The target is profilin from an unclassified Pseudogymnoascus.

Target sequence: MSYVDTSLINSGTVDEAAIFSLKGDKVLASSTGFMVSFTERAEILEIFSDKGTGPNVIRARNNGFSVAGTSYYAVRANARSLYGQSTCAAELLDSSHRDQKDDEGVVIIKTTQAIIIAHYSAGSGLHQAARCIEQLGDHLIDAGF

Starting minibinder sequence: SEDFFEEVFEELPPPTREPFRFLFEKLREEEEEARRNGGSEEEIRQPRGFLYLAMAVLRAIASQ

Predicted starting complex, target first:
């Protein structure tokens, strides 16, 4: 069992995670079975390069982006953070009686030395996962990582 | 928790050791604050899981 797998058992918030190099050319660590391909990592890097306002962010919001074979729609993006949910923003805004409790997603952060992808399952919630992962990012960046 | 800190600290590459110590101390303070405020077992346990994830990230970065 990897250190990533051990952290997931103890966190209670995130169920899959992967860590890759800033250039996207290496997967540094990942939980068992959470395989983020080279093409997927490259797309994530293109989205970060837009710093929240470019055509890749717009495409990620409207058409989605892929992580480990699953599509997510960007709901927040800037130079450091990218949040994705499996349900697109248009469907969320259109539904007046839609059950809002169960949606899976990803919280992705870019630190000084790595990119961290964290997946949360339905029921865990984007806000809780984002709070946890953003705190991790703050601590790492403050320490130079 | 001191035994856990020592085990992880010795396994970490030297450049990541002081950043880990800093994170450990911050999270221990948060755990103590939660306990003082009557926090649930989950609220107290949550910082520990965060520390395990931080450890995994530090190891991954240092292995570059």

All structures and outcomes here are computed, so each verdict reflects a model's score rather than an experiment.

How does the starting binder respond to P to V at position 19, F to H at position 50 and L to K at position 58?

Prediction: It becomes a far poorer predicted binder, and the parent stays. In the parent, P19 touches target A143 and F145, F50 touches target C132 and L136, and L58 touches target L140 and F145. The new design cannot be placed reliably. Polar histidine and charged lysine may suit these hydrophobic surfaces badly, but no substitution is tested alone.

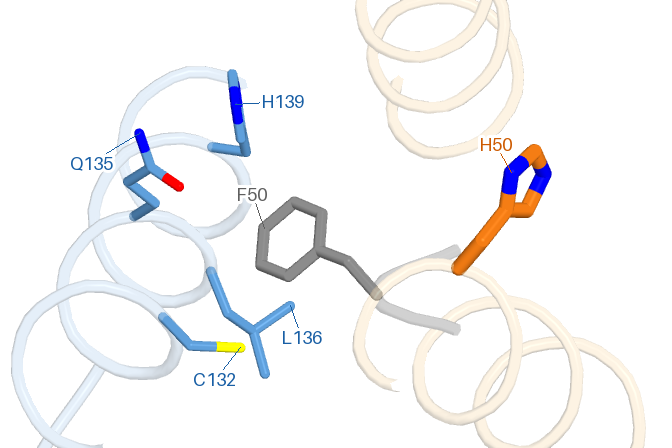
F to H at position 50, overlaid on the parent's pose near target C132, Q135, L136 and H139, with the old side chain gray, the new one orange and target residues blue. Each close-up shows one of several predicted models, with close polar atoms joined by dashes; some don't hold up in repeat predictions, and the text doesn't count them.

What follows from A to L at position 60 and Q to N at position 64?

Prediction: Predicted affinity falls sharply, and neither substitution is kept. Binder A60 lies against target I19 and L28, while the terminal Q64 touches target L28 and hydrogen bonds to the backbone of target Q113. No dependable complex emerges afterward. Leucine may crowd the target's strands, or the shorter asparagine may fail to reach its partners.

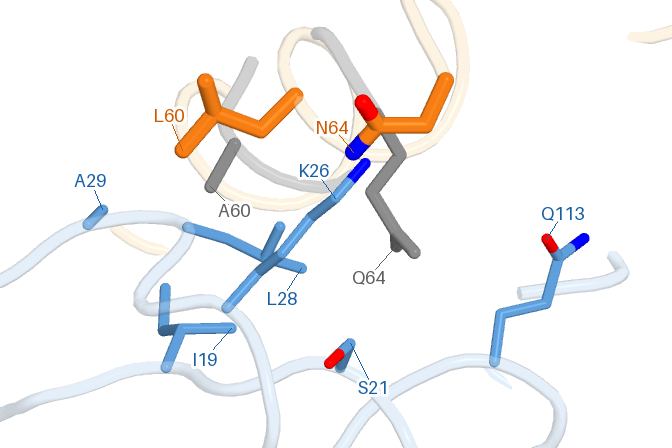
A to L at position 60 and Q to N at position 64, with target I19, L28 and Q113.

What happens with Q to D at position 46 and G to L at position 49?

Prediction: This design scores far above the parent and replaces it. In helix 3, G49 only grazes the target, whereas L49 nestles against target I9, T13, V14 and C132 as the binder shifts. Position 46 makes slight contact before and after. Filling a hydrophobic patch that glycine leaves bare is a plausible cause, though aspartate may also contribute.

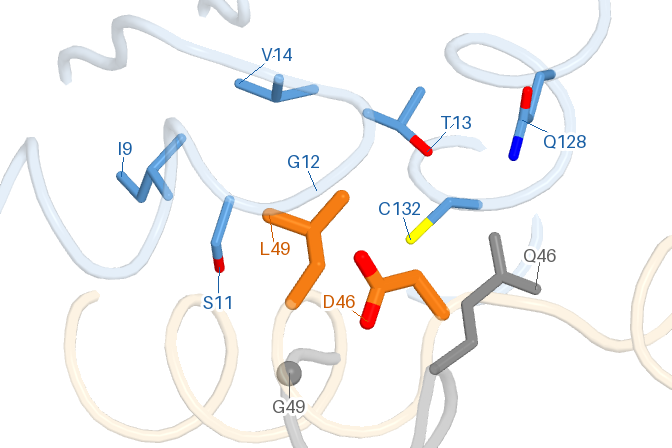
G to L at position 49 and Q to D at position 46, with target I9, T13, V14, Q128 and C132.

How does a design with R to A at position 45 and L to F at position 58 compare?

Prediction: It is inferior by the score and is dropped. Binder R45 skims target Q135, while A45 touches target C132 and hydrogen bonds to Q135 through its own backbone. Binder F58 keeps leucine's contact with target F145 and adds L140. However, binder L23 loses target L140 and binder I61 loses target A114, so the local gains may come at their neighbors' expense.

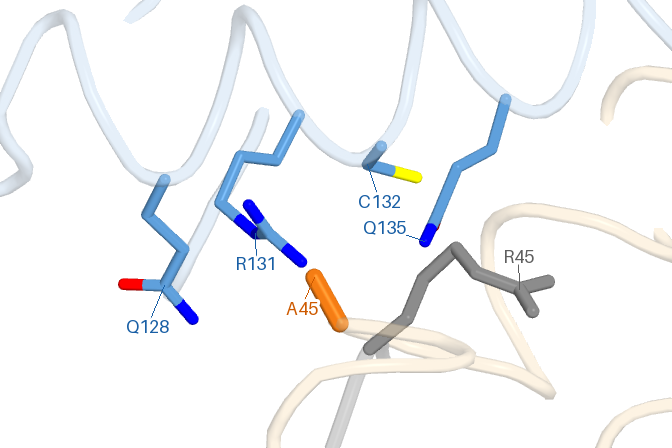
R to A at position 45, with target Q128, R131, C132 and Q135.

What is the effect of F to M at position 4 and F to L at position 50?

Prediction: Predicted affinity rises, making this the parent. Position 4 has no stable target contact in either form, and L50 meets target Q135, L136 and H139 just as phenylalanine does. The binder shifts, bringing its T16 and F20 onto target F145 in place of its P19. The smaller leucine may allow this resettling, but its effect cannot be separated from methionine's.

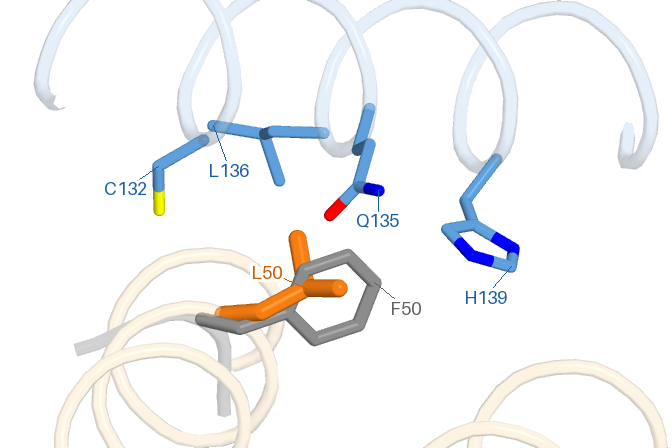
F to L at position 50, with target C132, Q135, L136 and H139.

Where do A to I at position 60 and Q to T at position 64 leave the design?

Prediction: It scores far below the parent, which stays. Binder A60 touches target I19 and L28, and binder Q64 also touches L28, but the new contacts are too uncertain to describe. As with leucine earlier, position 60 may lack room for a larger side chain, although position 64 changes in both designs.

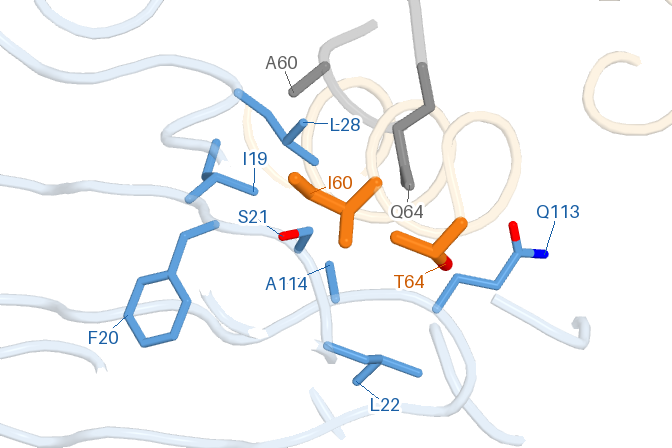
A to I at position 60 and Q to T at position 64, overlaid on the parent's pose near target I19, L28 and Q113.

What comes of E to D at position 7, T to N at position 16 and S to N at position 63?

Prediction: The result is a better predicted binder, and all three carry forward. In helix 1, D7 hydrogen bonds to target Y3, where E7 has no lasting contact. Binder N16 keeps threonine's contact with target F145, and position 63 still has no steady partner. Binder M4 and P19 also gain target Y3 and F145, respectively. Closer engagement of either aromatic residue could explain the gain.

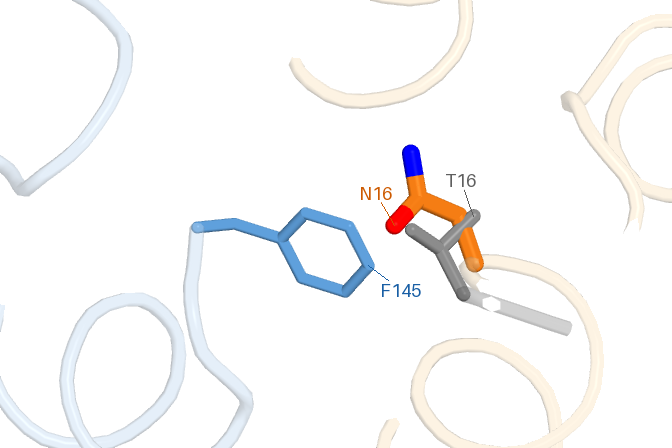
T to N at position 16, with target F145.

How does the score respond to M to I at position 55 and L to V at position 58?

Prediction: It is about level, so the parent is retained. Binder M55 brushes target Y3, I55 has no consistent contact, and V58 touches target F145 as leucine does. Elsewhere, added contacts with target A143 and F145 may offset losses at Y3 and H139.

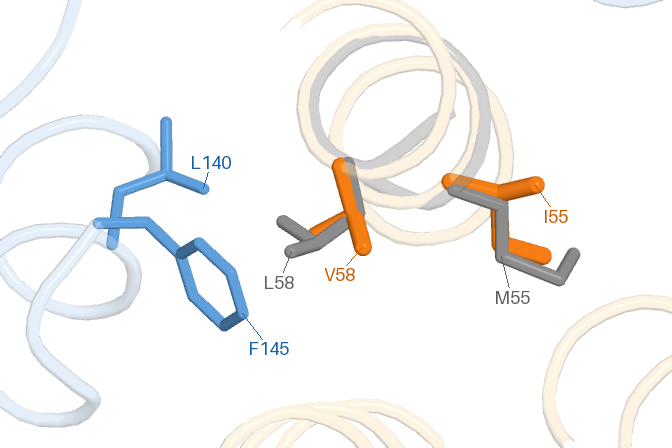
L to V at position 58 and M to I at position 55, with target L140 and F145.

What do L to M at position 27 and E to D at position 30 do?

Prediction: Predicted affinity falls steeply, and both are discarded. In helix 2, M27 preserves leucine's contact with target H139, but the shorter D30 loses glutamate's light touch there. Binder K26 also leaves H139, and binder M4 and D7 leave target Y3. Thinner coverage of the histidine may matter, but with gains at binder L49 and Y52, the contacts do not fully explain so large a drop.

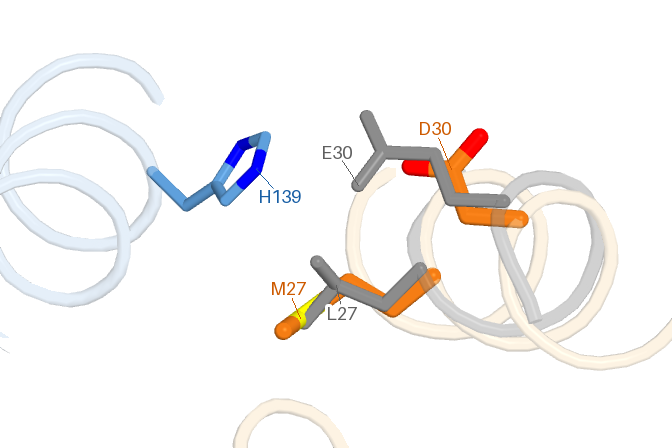
L to M at position 27 and E to D at position 30, with target H139.

How does the binder fare with L to E at position 23, L to I at position 49 and R to L at position 59?

Prediction: It is far inferior by the score, and the parent stands. The parent's L23 rests on target H139 and A143, its L49 on target S11, T13, V14 and C132, and its R59 on target Y3. The new design has no trustworthy placement. Burying a charge at 23 or branching near the backbone at 49 could be costly, as could losing the arginine.

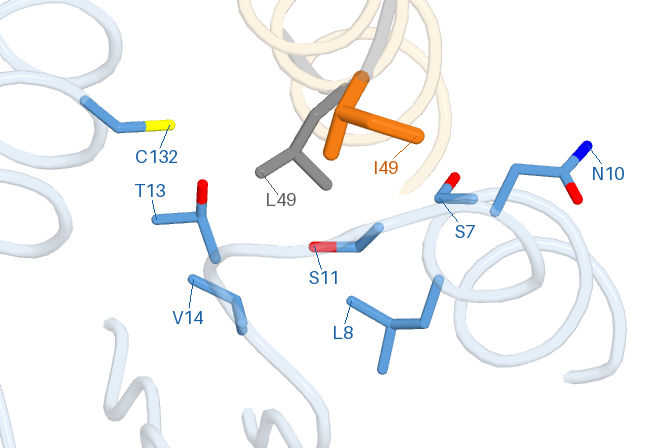
L to I at position 49, with target S11, T13, V14 and C132.

What about M to Q at position 4, A to R at position 56 and V to L at position 57?

Prediction: This is a much poorer predicted binder and is not kept. Binder Q4 loses methionine's contact with target Y3. Binder A56 sits against target Y3 and V4, whereas R56 meets target A29. Binder L57 retains target I19 and L140 but loses I116. The whole binder moves, suggesting that the larger side chains fit this stretch of helix 3 poorly.

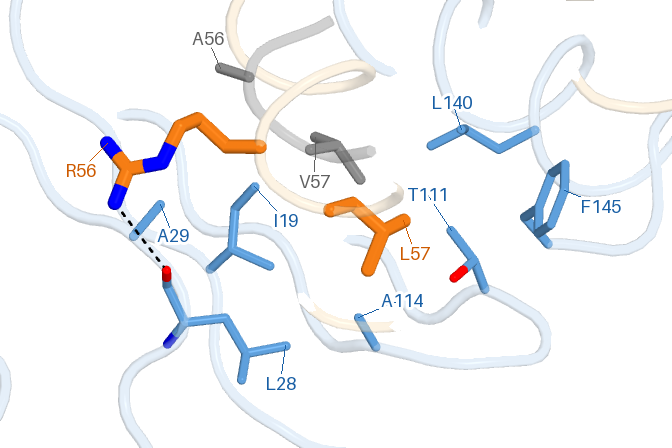
V to L at position 57 and A to R at position 56, with target I19, A29 and L140.

What results from R to V at position 45 and R to S at position 59?

Prediction: The design scores far below the parent and is set aside. Position 45 trades target S11 for R131, C132 and Q135, and the short S59 loses arginine's contact with target Y3. As the binder shifts, its D7 and D46 lose hydrogen bonds to target Y3 and T13, respectively. One or both long arginines may help orient helix 3.

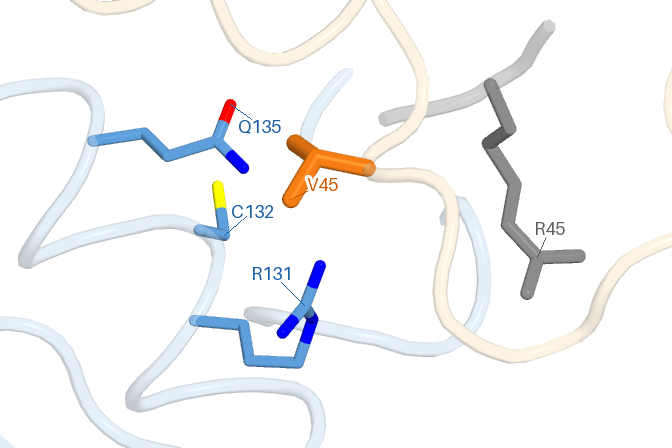
R to V at position 45, with the parent overlaid on the new pose near target R131, C132 and Q135.

How do P to S at position 19 and L to I at position 50 affect the design?

Prediction: Predicted affinity falls, leaving the parent in place. Both positions keep their partners: target F145 for 19, and target C132, Q135 and L136 for 50. The losses lie elsewhere, including the hydrogen bond from binder D46 to target Q128. Altered helix geometry is a possible cause, but the direct contacts offer no explanation.

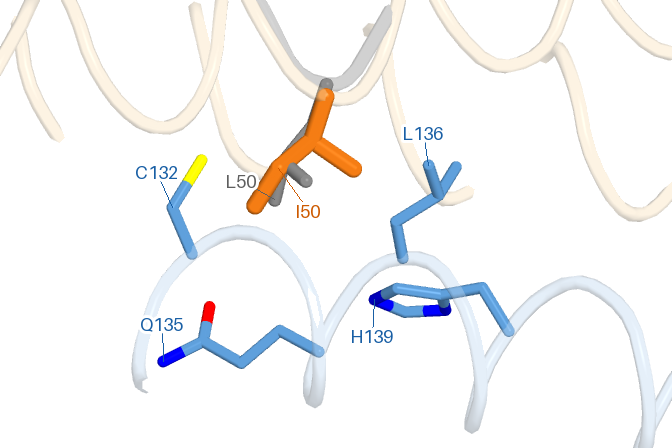
L to I at position 50, with target C132, Q135, L136 and H139.

What is the outcome of E to R at position 30, L to V at position 49 and A to Y at position 60?

Prediction: A far poorer predicted binder results, and the parent remains. Its E30 grazes target H139, its L49 covers the patch around target V14 and C132, and its A60 meets target I19 and L28. The new arrangement is unresolved. Valine may be too short, and tyrosine fits the pattern of bulk scoring poorly at 60, but neither is isolated.

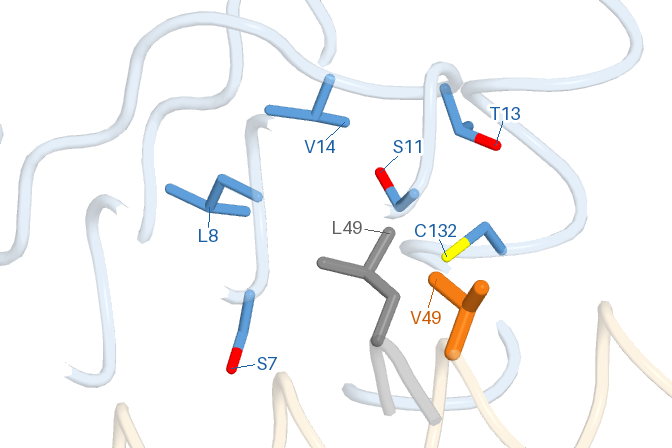
L to V at position 49, with target S11, T13, V14 and C132.

Where does a design with L to Q at position 49 and Q to L at position 64 rank?

Prediction: It scores below the parent and is dropped. Binder Q49 hydrogen bonds to the backbone of target I9, T13 and V14, but gives up leucine's contacts with target S11 and C132. Binder L64 still touches target L28, while binder L53 loses target L136. The new bonds may not repay the cost of stripping water from glutamine and losing hydrophobic packing.

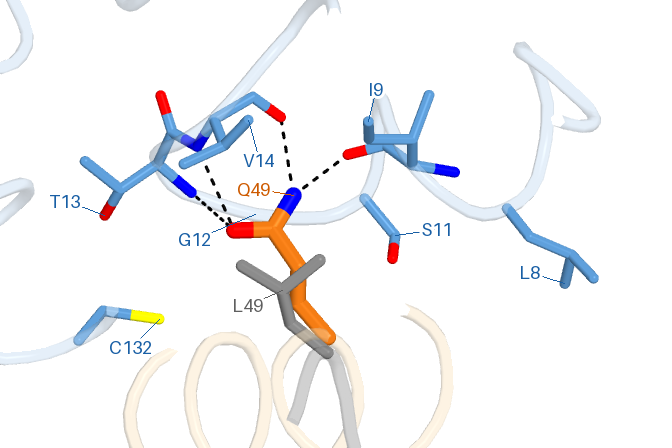
L to Q at position 49, with target I9, G12, T13, V14 and C132.

What happens with E to R at position 6, F to Y at position 9 and L to V at position 58?

Prediction: This design is superior by the score and becomes the parent. Positions 6 and 9 have no persistent target contact before or after, and position 58 stays on target F145. Binder L49 gains target I9 and binder Y52 hydrogen bonds to the backbone of target D5, while binder M4 and D7 release target Y3. Valine at 58 also appears in the earlier level-scoring design, so the helix 1 substitutions may help indirectly, though the contacts do not show how.

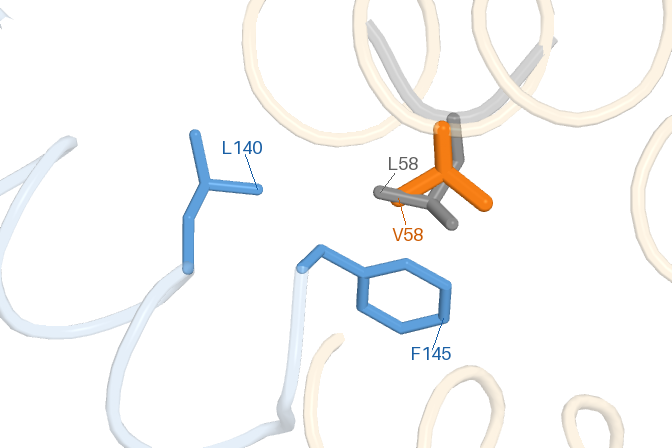
L to V at position 58, with target L140 and F145.

That design is the best overall, scoring far above the start with a confidently modelled interface. It carries M4, R6, D7, Y9, N16, D46, L49, L50, V58 and N63.

Final sequence: SEDMFRDVYEELPPPNREPFRFLFEKLREEEEEARRNGGSEEEIRDPRLLLYLAMAVVRAIANQ

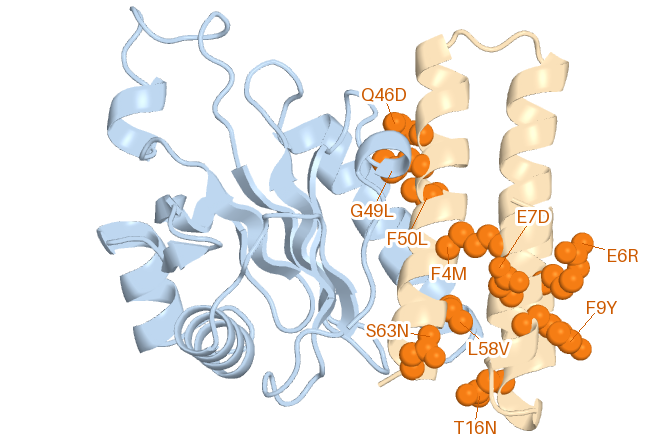
The whole final complex, with the target pale blue, the binder pale orange and side chains that differ from the start as orange spheres.

Against this target, the predictions favor a closely fitted hydrophobic face on helix 3. Binder L49 covers target I9, T13, V14 and C132, and binder L50 and L53 share target L136. Farther along, compact V57 and small A60 on the binder meet target I19, while binder V58 and I61 reach target F145. Either leucine or valine appears acceptable at 58.

They also favor hydrogen bonding groups beside that face, with binder R45, D46 and Y52 engaging target S11, T13 and D5, respectively. Helix 2 completes the interface, placing N16 and F20 on target F145, and L23, K26 and L27 on target H139. Helix 1's contacts with target Y3 appear dispensable.

The predictions disfavor designs with added bulk at binder positions 56, 57 or 60, charge at 23 or 58, a replacement for leucine at 49, or shorter side chains at 30, 45 and 59. Each of these cautions is inferred from substitutions made in combination.